# Fitting a nanobody to a Vibrio ANR regulator

The target is an ANR family transcriptional regulator from Vibrio. Its site is largely helical, with a hydrophobic patch beside acidic and other polar side chains.

Target sequence: MNSRKKTYLELAQKAVREERRRDWLEAANFWLGASQNAYGINLEWSKVRFDFCCIRYGIRPSTFSTHYFQEKGIRSPFTRF

Starting nanobody: DVQLQASGGGSVQAGGSLRLSCVASQNIEDAFNVGWYRQVPGSQRERVALIVFDRIEYAGSVEGRFTISRDNAKNSIYLQMNNLKPEDSAVYYCRAVINGPYWGQGTQVTVSS

Predicted complex (target, then binder):
């Protein structure tokens, strides 16, 4: 397992733990970090979870999330139309 | 790798003021959130003040007394602390979340009666 995939898994696991604790901001922080170590399906999944956690926290992530992830050529599911 | 350097702590009498500064080693304009946390020995680190997108949030215990701000040109985050109370004594940490969370090393604030 390459170091980037190992880092993704570690950060995603921390993000899931924070989701279970309902610490939505901290979960979003870890999903953002995970996305920096993600490709393909994992990048799309971490972005979806980031947006979900932001919404649960009460933040509308569409502008920032769309802006941030557009540099990678991937659009947020919450702003897709 | 982002490095954060916090400063401005010190000792002050109750009712006094301090201003904390945190300088980042790179641009933080697009950070997901930036903020200040504090910790007393034996307790969990607690959120004090946060900037998340265009929103500013404060812990209830400091609202009205503390003001967070940022200067993107200087890659800096500030915490103005007014009307300080002994219970505000702690190590204060700045944090920036960019491509992940980064912490400063902390600066001690001591408020005496």
């Amino acid at each position: 397992m390459n170091s980037r995939k190992k880092t993704y898994l570690e950060l995603a696991q921390k993000a899931v733990r924070e989701e279970r604790r309902r610490d939505w901001l901290e979960a979003a922080n870890f999903w953002l970090g995970a996305s920096q170590n993600a490709y393909g399906i994992n990048l799309e999944w971490s972005k979806v979870r980031f947006d979900f956690c932001c919404i649960r926290y009460g933040i509308r992530p569409s502008t920032f999330s769309t802006h941030y992830f557009q540099e990678k050529g991937i659009r947020s599911p919450f702003t897709r139309f | 790798d982002v490095q954060l350097q916090a400063s401005g702590g010190g000792s002050v009498q109750a009712g006094g003021s301090l201003r904390l500064s945190c300088v980042a080693s790179q641009n933080i304009e697009d950070a997901f959130n930036v903020g200040w946390y504090r910790q007393v020995p034996g307790s969990q680190r607690e959120r004090v003040a946060l900037i998340v997108f265009d929103r500013i949030e404060y812990a209830g215990s400091v609202e009205g007394r503390f003001t967070i701000s940022r200067d993107n040109a200087k890659n800096s985050i500030y915490l103005q602390m007014n009307n300080l109370k002994p219970e505000d004594s702690a190590v204060y940490y700045c944090r920036a979340v960019i491509n992940g969370p980064y912490w400063g090393q902390g600066t001690q604030v001591t408020v005496s009666s």

Every structure and binding change here is a computational prediction, unconfirmed by measurement. Numbering runs sequentially along each chain. Each step makes replacements in the binder, starting from the best design so far.

## CDR1 and CDR3

Step 1 puts asparagine in place of Asp30, which has no steady target contact. Is this a favourable change?

Result: Yes, it is predicted to be favourable, and it is carried forward. Asn30 only grazes target Phe64 and Tyr68, and binder Leu50 leaves target Leu25, so the contacts do not explain the gain.

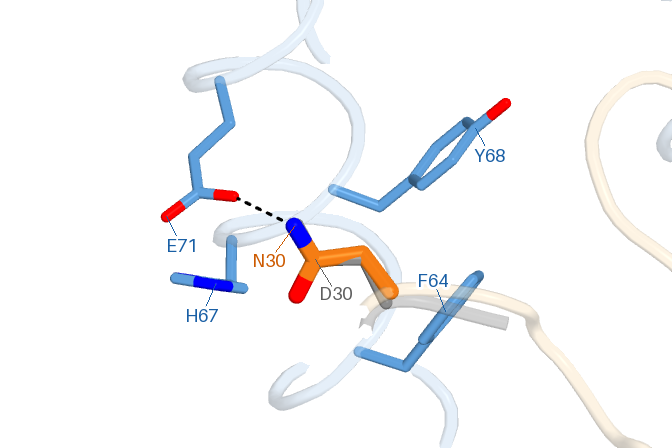
Asparagine in place of Asp30 near target Phe64 and Tyr68, with the old side chain gray, the new one orange and target residues blue. Dashes in these pictures mark polar contacts in a single prediction; the text goes by what most predictions agree on, which may be fewer bonds.

Step 2 puts tryptophan in place of Phe32 and asparagine in place of Gly100. Phe32 lies against target Leu25, Ala28, Leu32, Phe50, Cys54, Ile59 and Phe64; Gly100 brushes target Gly33. Is the variant expected to bind less well?

Result: No, better binding is predicted, and both replacements stay. The pose shifts, and Trp32 reaches target Phe69, Pro77 and Phe78 while holding Leu25, Leu32 and Phe50. Binder Glu29 now meets target Ile74, and Asn30 hydrogen-bonds to the backbone of target Arg75. Asn100 still makes little contact. The larger ring may bridge helices and loop, though neither replacement is tested alone.

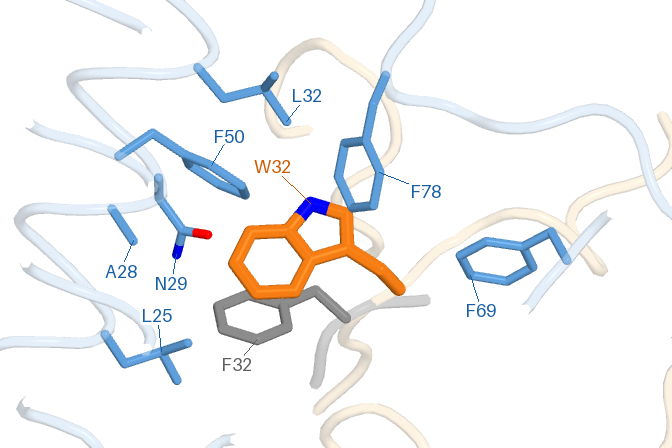
Tryptophan in place of Phe32, among target Leu25, Leu32, Phe50, Phe69 and Phe78.

Step 3 puts tyrosine in place of both Glu29, which touches target Ile74, and Trp32, on the hydrophobic patch. Is the binder likely to become stickier?

Result: No, it is predicted to be far less sticky. No reliable pose emerges, so contacts cannot say which tyrosine is responsible.

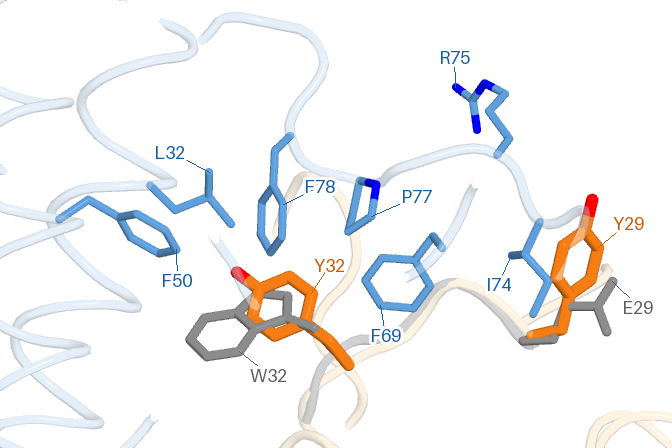
Tyrosines in place of Glu29 and Trp32, laid onto the earlier pose near target Phe50, Ile74 and Phe78.

Step 4 puts histidine in place of Asn99, which rests on target Gln36. Should we expect to keep, gain or lose binding?

Result: Binding is expected to stay about the same, and Asn99 remains. His99 keeps that contact and adds packing and a backbone hydrogen bond with target Pro77. Losses elsewhere may offset this: binder Phe53 leaves target Thr63, and binder Ile98 leaves Pro77.

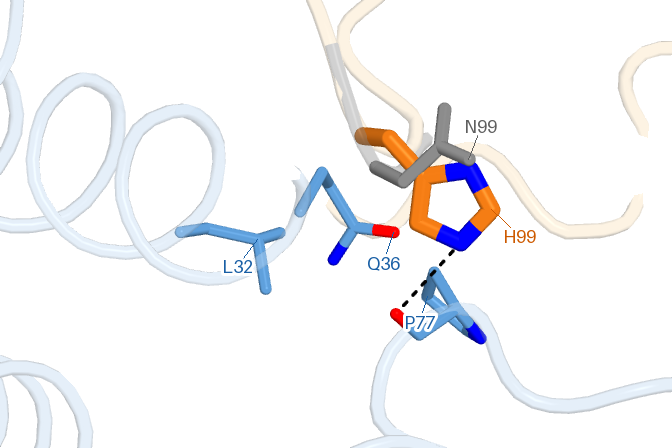
Histidine in place of Asn99, beside target Leu32, Gln36 and Pro77.

Step 5 puts glutamine in place of Asn33, which hydrogen-bonds to target Asn29, and glycine in place of Arg95, which forms a salt bridge with target Glu26. Could this favour binding?

Result: No, the prediction is strongly unfavourable. In a different pose, Gln33 bonds to the backbone of target Ser62, and Gly95 has no steady partner. The original polar pairs may together fix the binder's orientation.

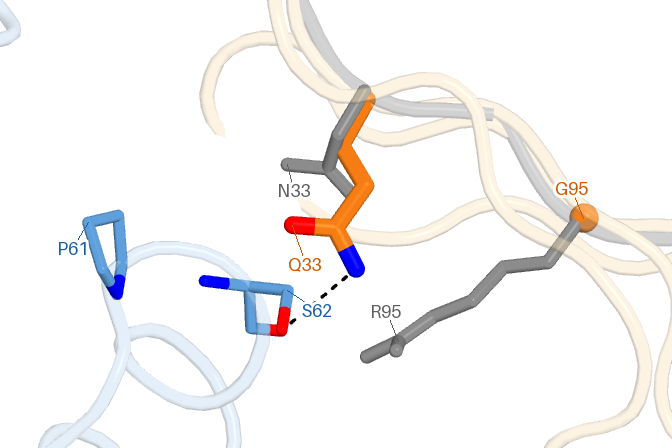
Glutamine and glycine in place of Asn33 and Arg95, with target Pro61 and Ser62 and the old binder laid onto the new pose.

Step 6 puts tyrosine in place of Trp32, on the hydrophobic patch, and histidine in place of Asn33, the partner of target Asn29. Is poorer binding to be expected?

Result: Yes, much weaker binding is predicted. The binder sits differently, with Tyr32 against target Leu11 and Gly33. His33 still bonds to target Asn29 and touches Tyr68, suggesting that this hydrogen bond alone cannot hold the pose.

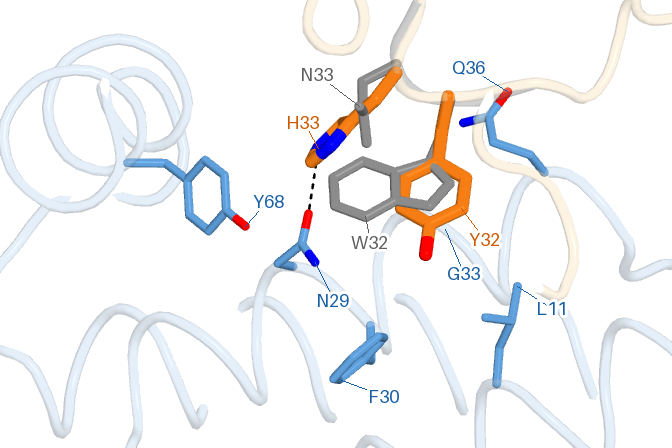
Tyrosine and histidine in place of Trp32 and Asn33, near target Leu11, Asn29 and Tyr68, with the old binder laid onto the new pose.

## CDR2 and its neighbours

Step 7 puts glutamine in place of Val52, which nestles against target Leu25 and Tyr57. Is a stickier binder likely?

Result: No, a far less sticky one is predicted, with no dependable pose. A polar amide probably suits this greasy spot poorly, since burying it means giving up hydrogen bonds to water.

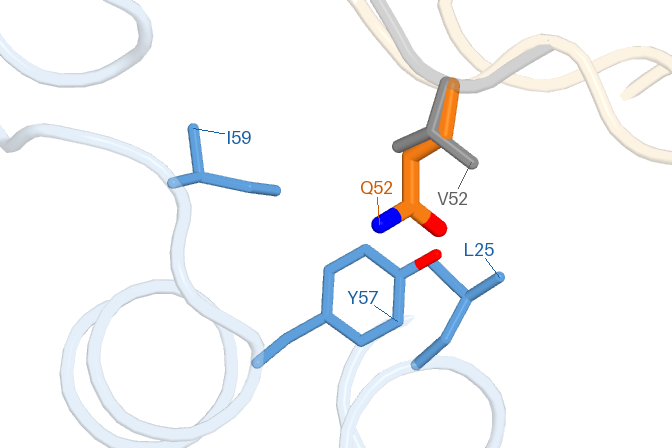
Glutamine in place of Val52, laid onto the earlier pose beside target Leu25, Tyr57 and Ile59.

Step 8 puts isoleucine in place of both Val52, on target Leu25 and Tyr57, and Pro101, which has no lasting contact. Is the variant expected to keep, gain or lose binding?

Result: It is expected to gain binding and becomes the best design so far. Ile52 adds target Ile59, Ile101 meets target Asn29 and Phe30, and binder Tyr37 hydrogen-bonds to target Glu26. Added hydrophobic packing at either position could account for the gain.

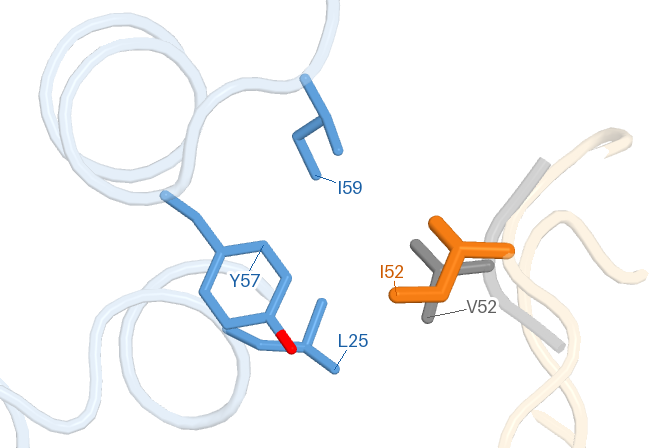
Isoleucine in place of Val52, beside target Leu25, Tyr57 and Ile59.

Step 9 puts glutamate in place of Asn33, bonded to target Asn29, and tyrosine in place of Asp54, which touches target Tyr68. Is this pair favourable?

Result: No, it is computed to be very unfavourable, and no trustworthy pose is found. A negative charge near target Glu26 or extra bulk in CDR2 might be responsible.

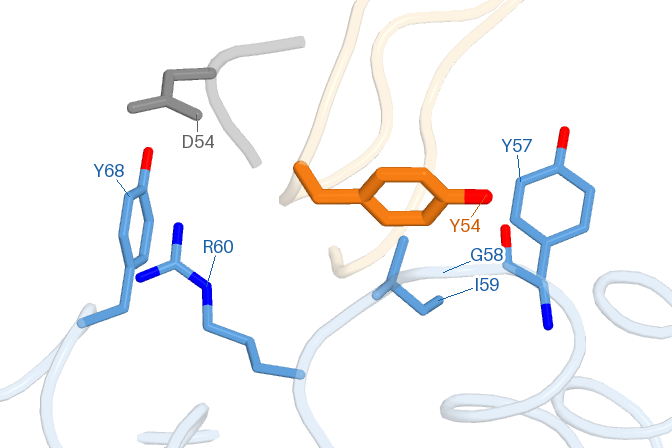
Tyrosine in place of Asp54, laid onto the earlier pose near target Ile59, Arg60 and Tyr68.

## The hydrophobic patch and its rim

Step 10 puts phenylalanine in place of Trp32, which spans the patch out to target Phe78, and glutamate in place of Ile101, on target Asn29 and Phe30. Is weaker binding expected?

Result: Yes, far weaker binding is predicted. Phe32 stays on the patch but misses target Phe69, Pro77 and Phe78, while Glu101 finds no steady partner. CDR1 also releases target Ile74 and Arg75. Either replacement could contribute.

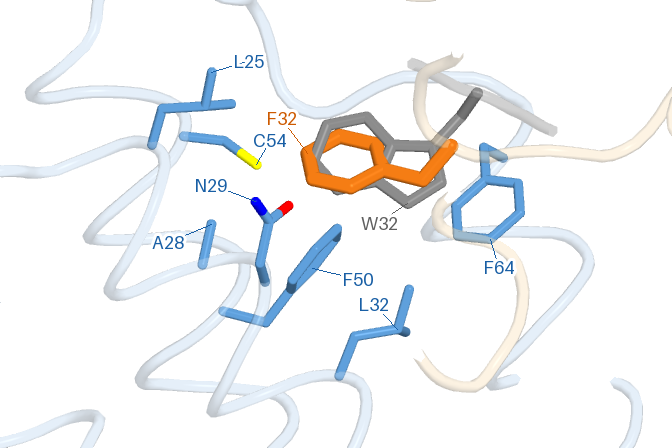
Phenylalanine in place of Trp32, among target Leu25, Leu32, Phe50 and Phe64.

Step 11 puts aspartate in place of Asn30, bonded to the backbone of target Arg75, and glycine in place of Asn100, which skims target Gly33 and Gln36. Is the binder expected to be stickier?

Result: No, it is modelled as much less sticky. Asp30 touches target Lys72 instead, and binder Glu29 and Trp32 lose target Ile74 and Phe78, respectively. Asparagine's side chain can donate a hydrogen bond whereas aspartate's cannot, which may matter here.

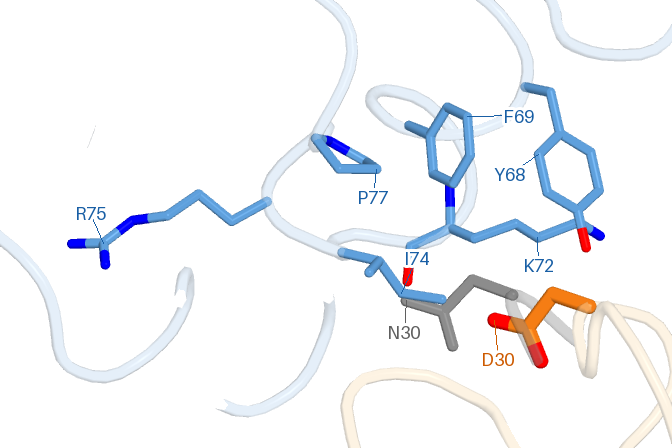
Aspartate in place of Asn30, near target Lys72, Ile74 and Arg75.

Step 12 puts glycine in place of Asp54, on target Tyr68, and leucine in place of Ile98, which lightly touches target Leu32 and Pro77. Is binding predicted to be kept, gained or lost?

Result: A large loss is expected. Gly54 merely grazes target Tyr68, Leu98 brushes target Gly33, and binder Arg55 loses its hydrogen bond to the backbone of target Gly58. Glycine may loosen CDR2, though leucine's share is unknown.

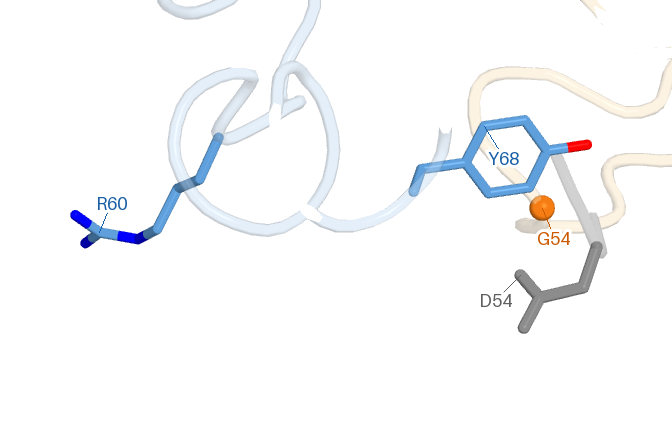
Glycine in place of Asp54, near target Arg60 and Tyr68.

Step 13 puts phenylalanine in place of Trp32, across the patch, and valine in place of Ile52, on target Leu25, Tyr57 and Ile59. Are these replacements favourable?

Result: No, they are predicted to be markedly unfavourable. Phe32 again misses target Phe69, Pro77 and Phe78, and Val52 retains only target Ile59. The binder's hydrogen bonds from Asn30 and Tyr37 also disappear. The smaller pair probably fills this surface less well.

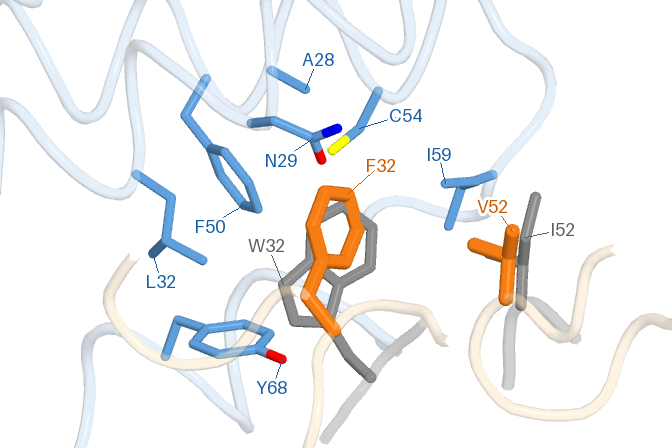
Phenylalanine and valine in place of Trp32 and Ile52, near target Leu32, Phe50 and Ile59.

Step 14 puts proline in place of Phe53, which lies against target Ser65, Tyr68, Phe69 and Phe78, and glutamine in place of Asp54, also on Tyr68. Would a weaker binder be expected?

Result: Yes, a far weaker one is predicted. The pose shifts, with Pro53 on target Phe64 and Gln54 bonded to the backbone of target Arg60. These contacts apparently cannot repay the lost aromatic packing and CDR1's lost hold on target Ile74 and Arg75.

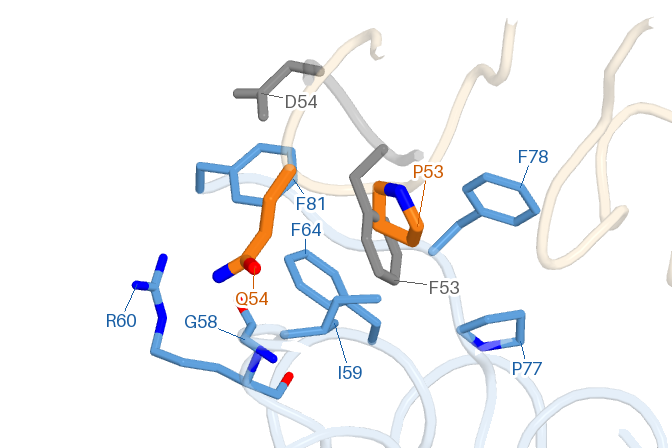
Proline and glutamine in place of Phe53 and Asp54, near target Arg60, Phe64 and Phe78.

Step 15 puts valine in place of Phe53, among those same target aromatics, and changes nothing else. Is this likely to add stickiness?

Result: No, far less stickiness is predicted. Val53 touches target Thr63 and Phe64 instead, and CDR1 loses contacts with target Ile74, Arg75 and Pro77. This single replacement suggests that the ring also supports the neighbouring CDR1 contacts.

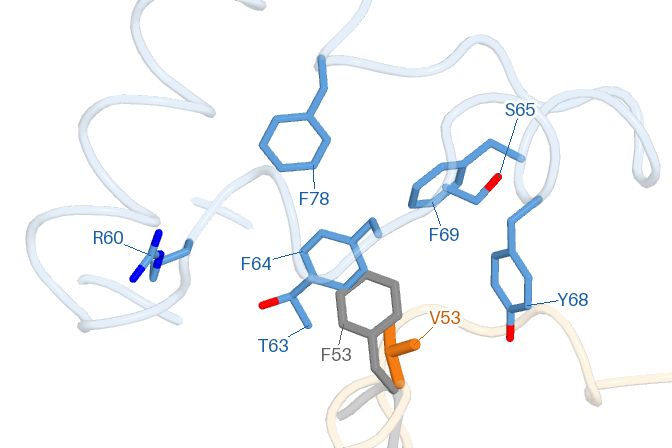
Valine in place of Phe53, near target Phe64, Tyr68, Phe69 and Phe78.

Step 16 puts aspartate in place of Asn30, the partner of target Arg75, and phenylalanine in place of Trp32, on the patch. Is binding expected to hold, rise or fall?

Result: It is expected to fall sharply. Asp30 has no stable contact, Phe32 misses target Pro77 and Phe78, and binder Phe53 leaves target Tyr68 and Phe69. Again, CDR1 and CDR2 seem to depend on each other.

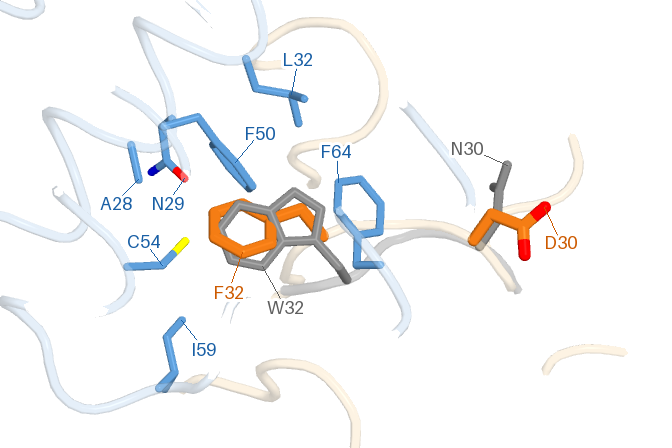
Aspartate and phenylalanine in place of Asn30 and Trp32, with target Leu32, Phe50 and Cys54.

## The whole interface

The best design overall comes from step 8. It carries Asn30, Trp32, Ile52, Asn100 and Ile101, has a confidently modelled interface, and is predicted to bind far better than the start.

Final nanobody: DVQLQASGGGSVQAGGSLRLSCVASQNIENAWNVGWYRQVPGSQRERVALIIFDRIEYAGSVEGRFTISRDNAKNSIYLQMNNLKPEDSAVYYCRAVINNIYWGQGTQVTVSS

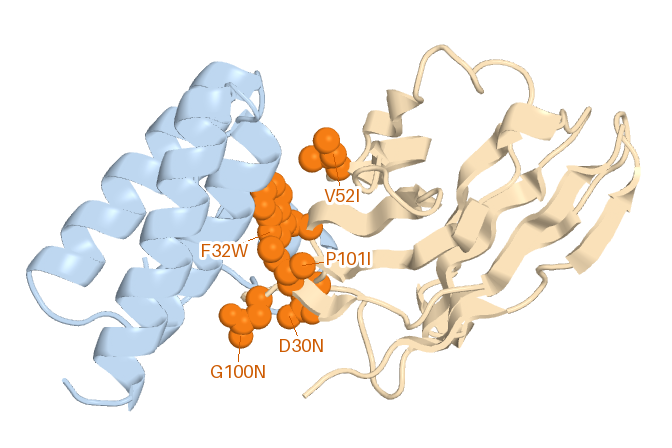
The final complex, with the target pale blue, the binder pale orange and side chains that differ from the start as orange spheres.

What does this target want? The predictions favour large aromatics at the binder's centre: Trp32 spanning target Leu25, Phe50 and Phe78, and Phe53 against target Tyr68 and Phe69. They favour aliphatic side chains at binder positions 52 and 101, and a neutral amide at 30, facing the backbone of target Arg75. Around these, binder Asn33 pairs with target Asn29, while binder Arg47 and Arg95 meet the acidic edge formed by target Asp23 and Glu26. Binder position 99 tolerates histidine.

The clearest things to avoid in the binder are glutamine at 52, valine at 53 and aspartate at 30, each isolated by a single replacement. The predictions also disfavour smaller rings at 32 and replacing Asn33, Asp54 or Arg95, though that evidence comes only from paired replacements.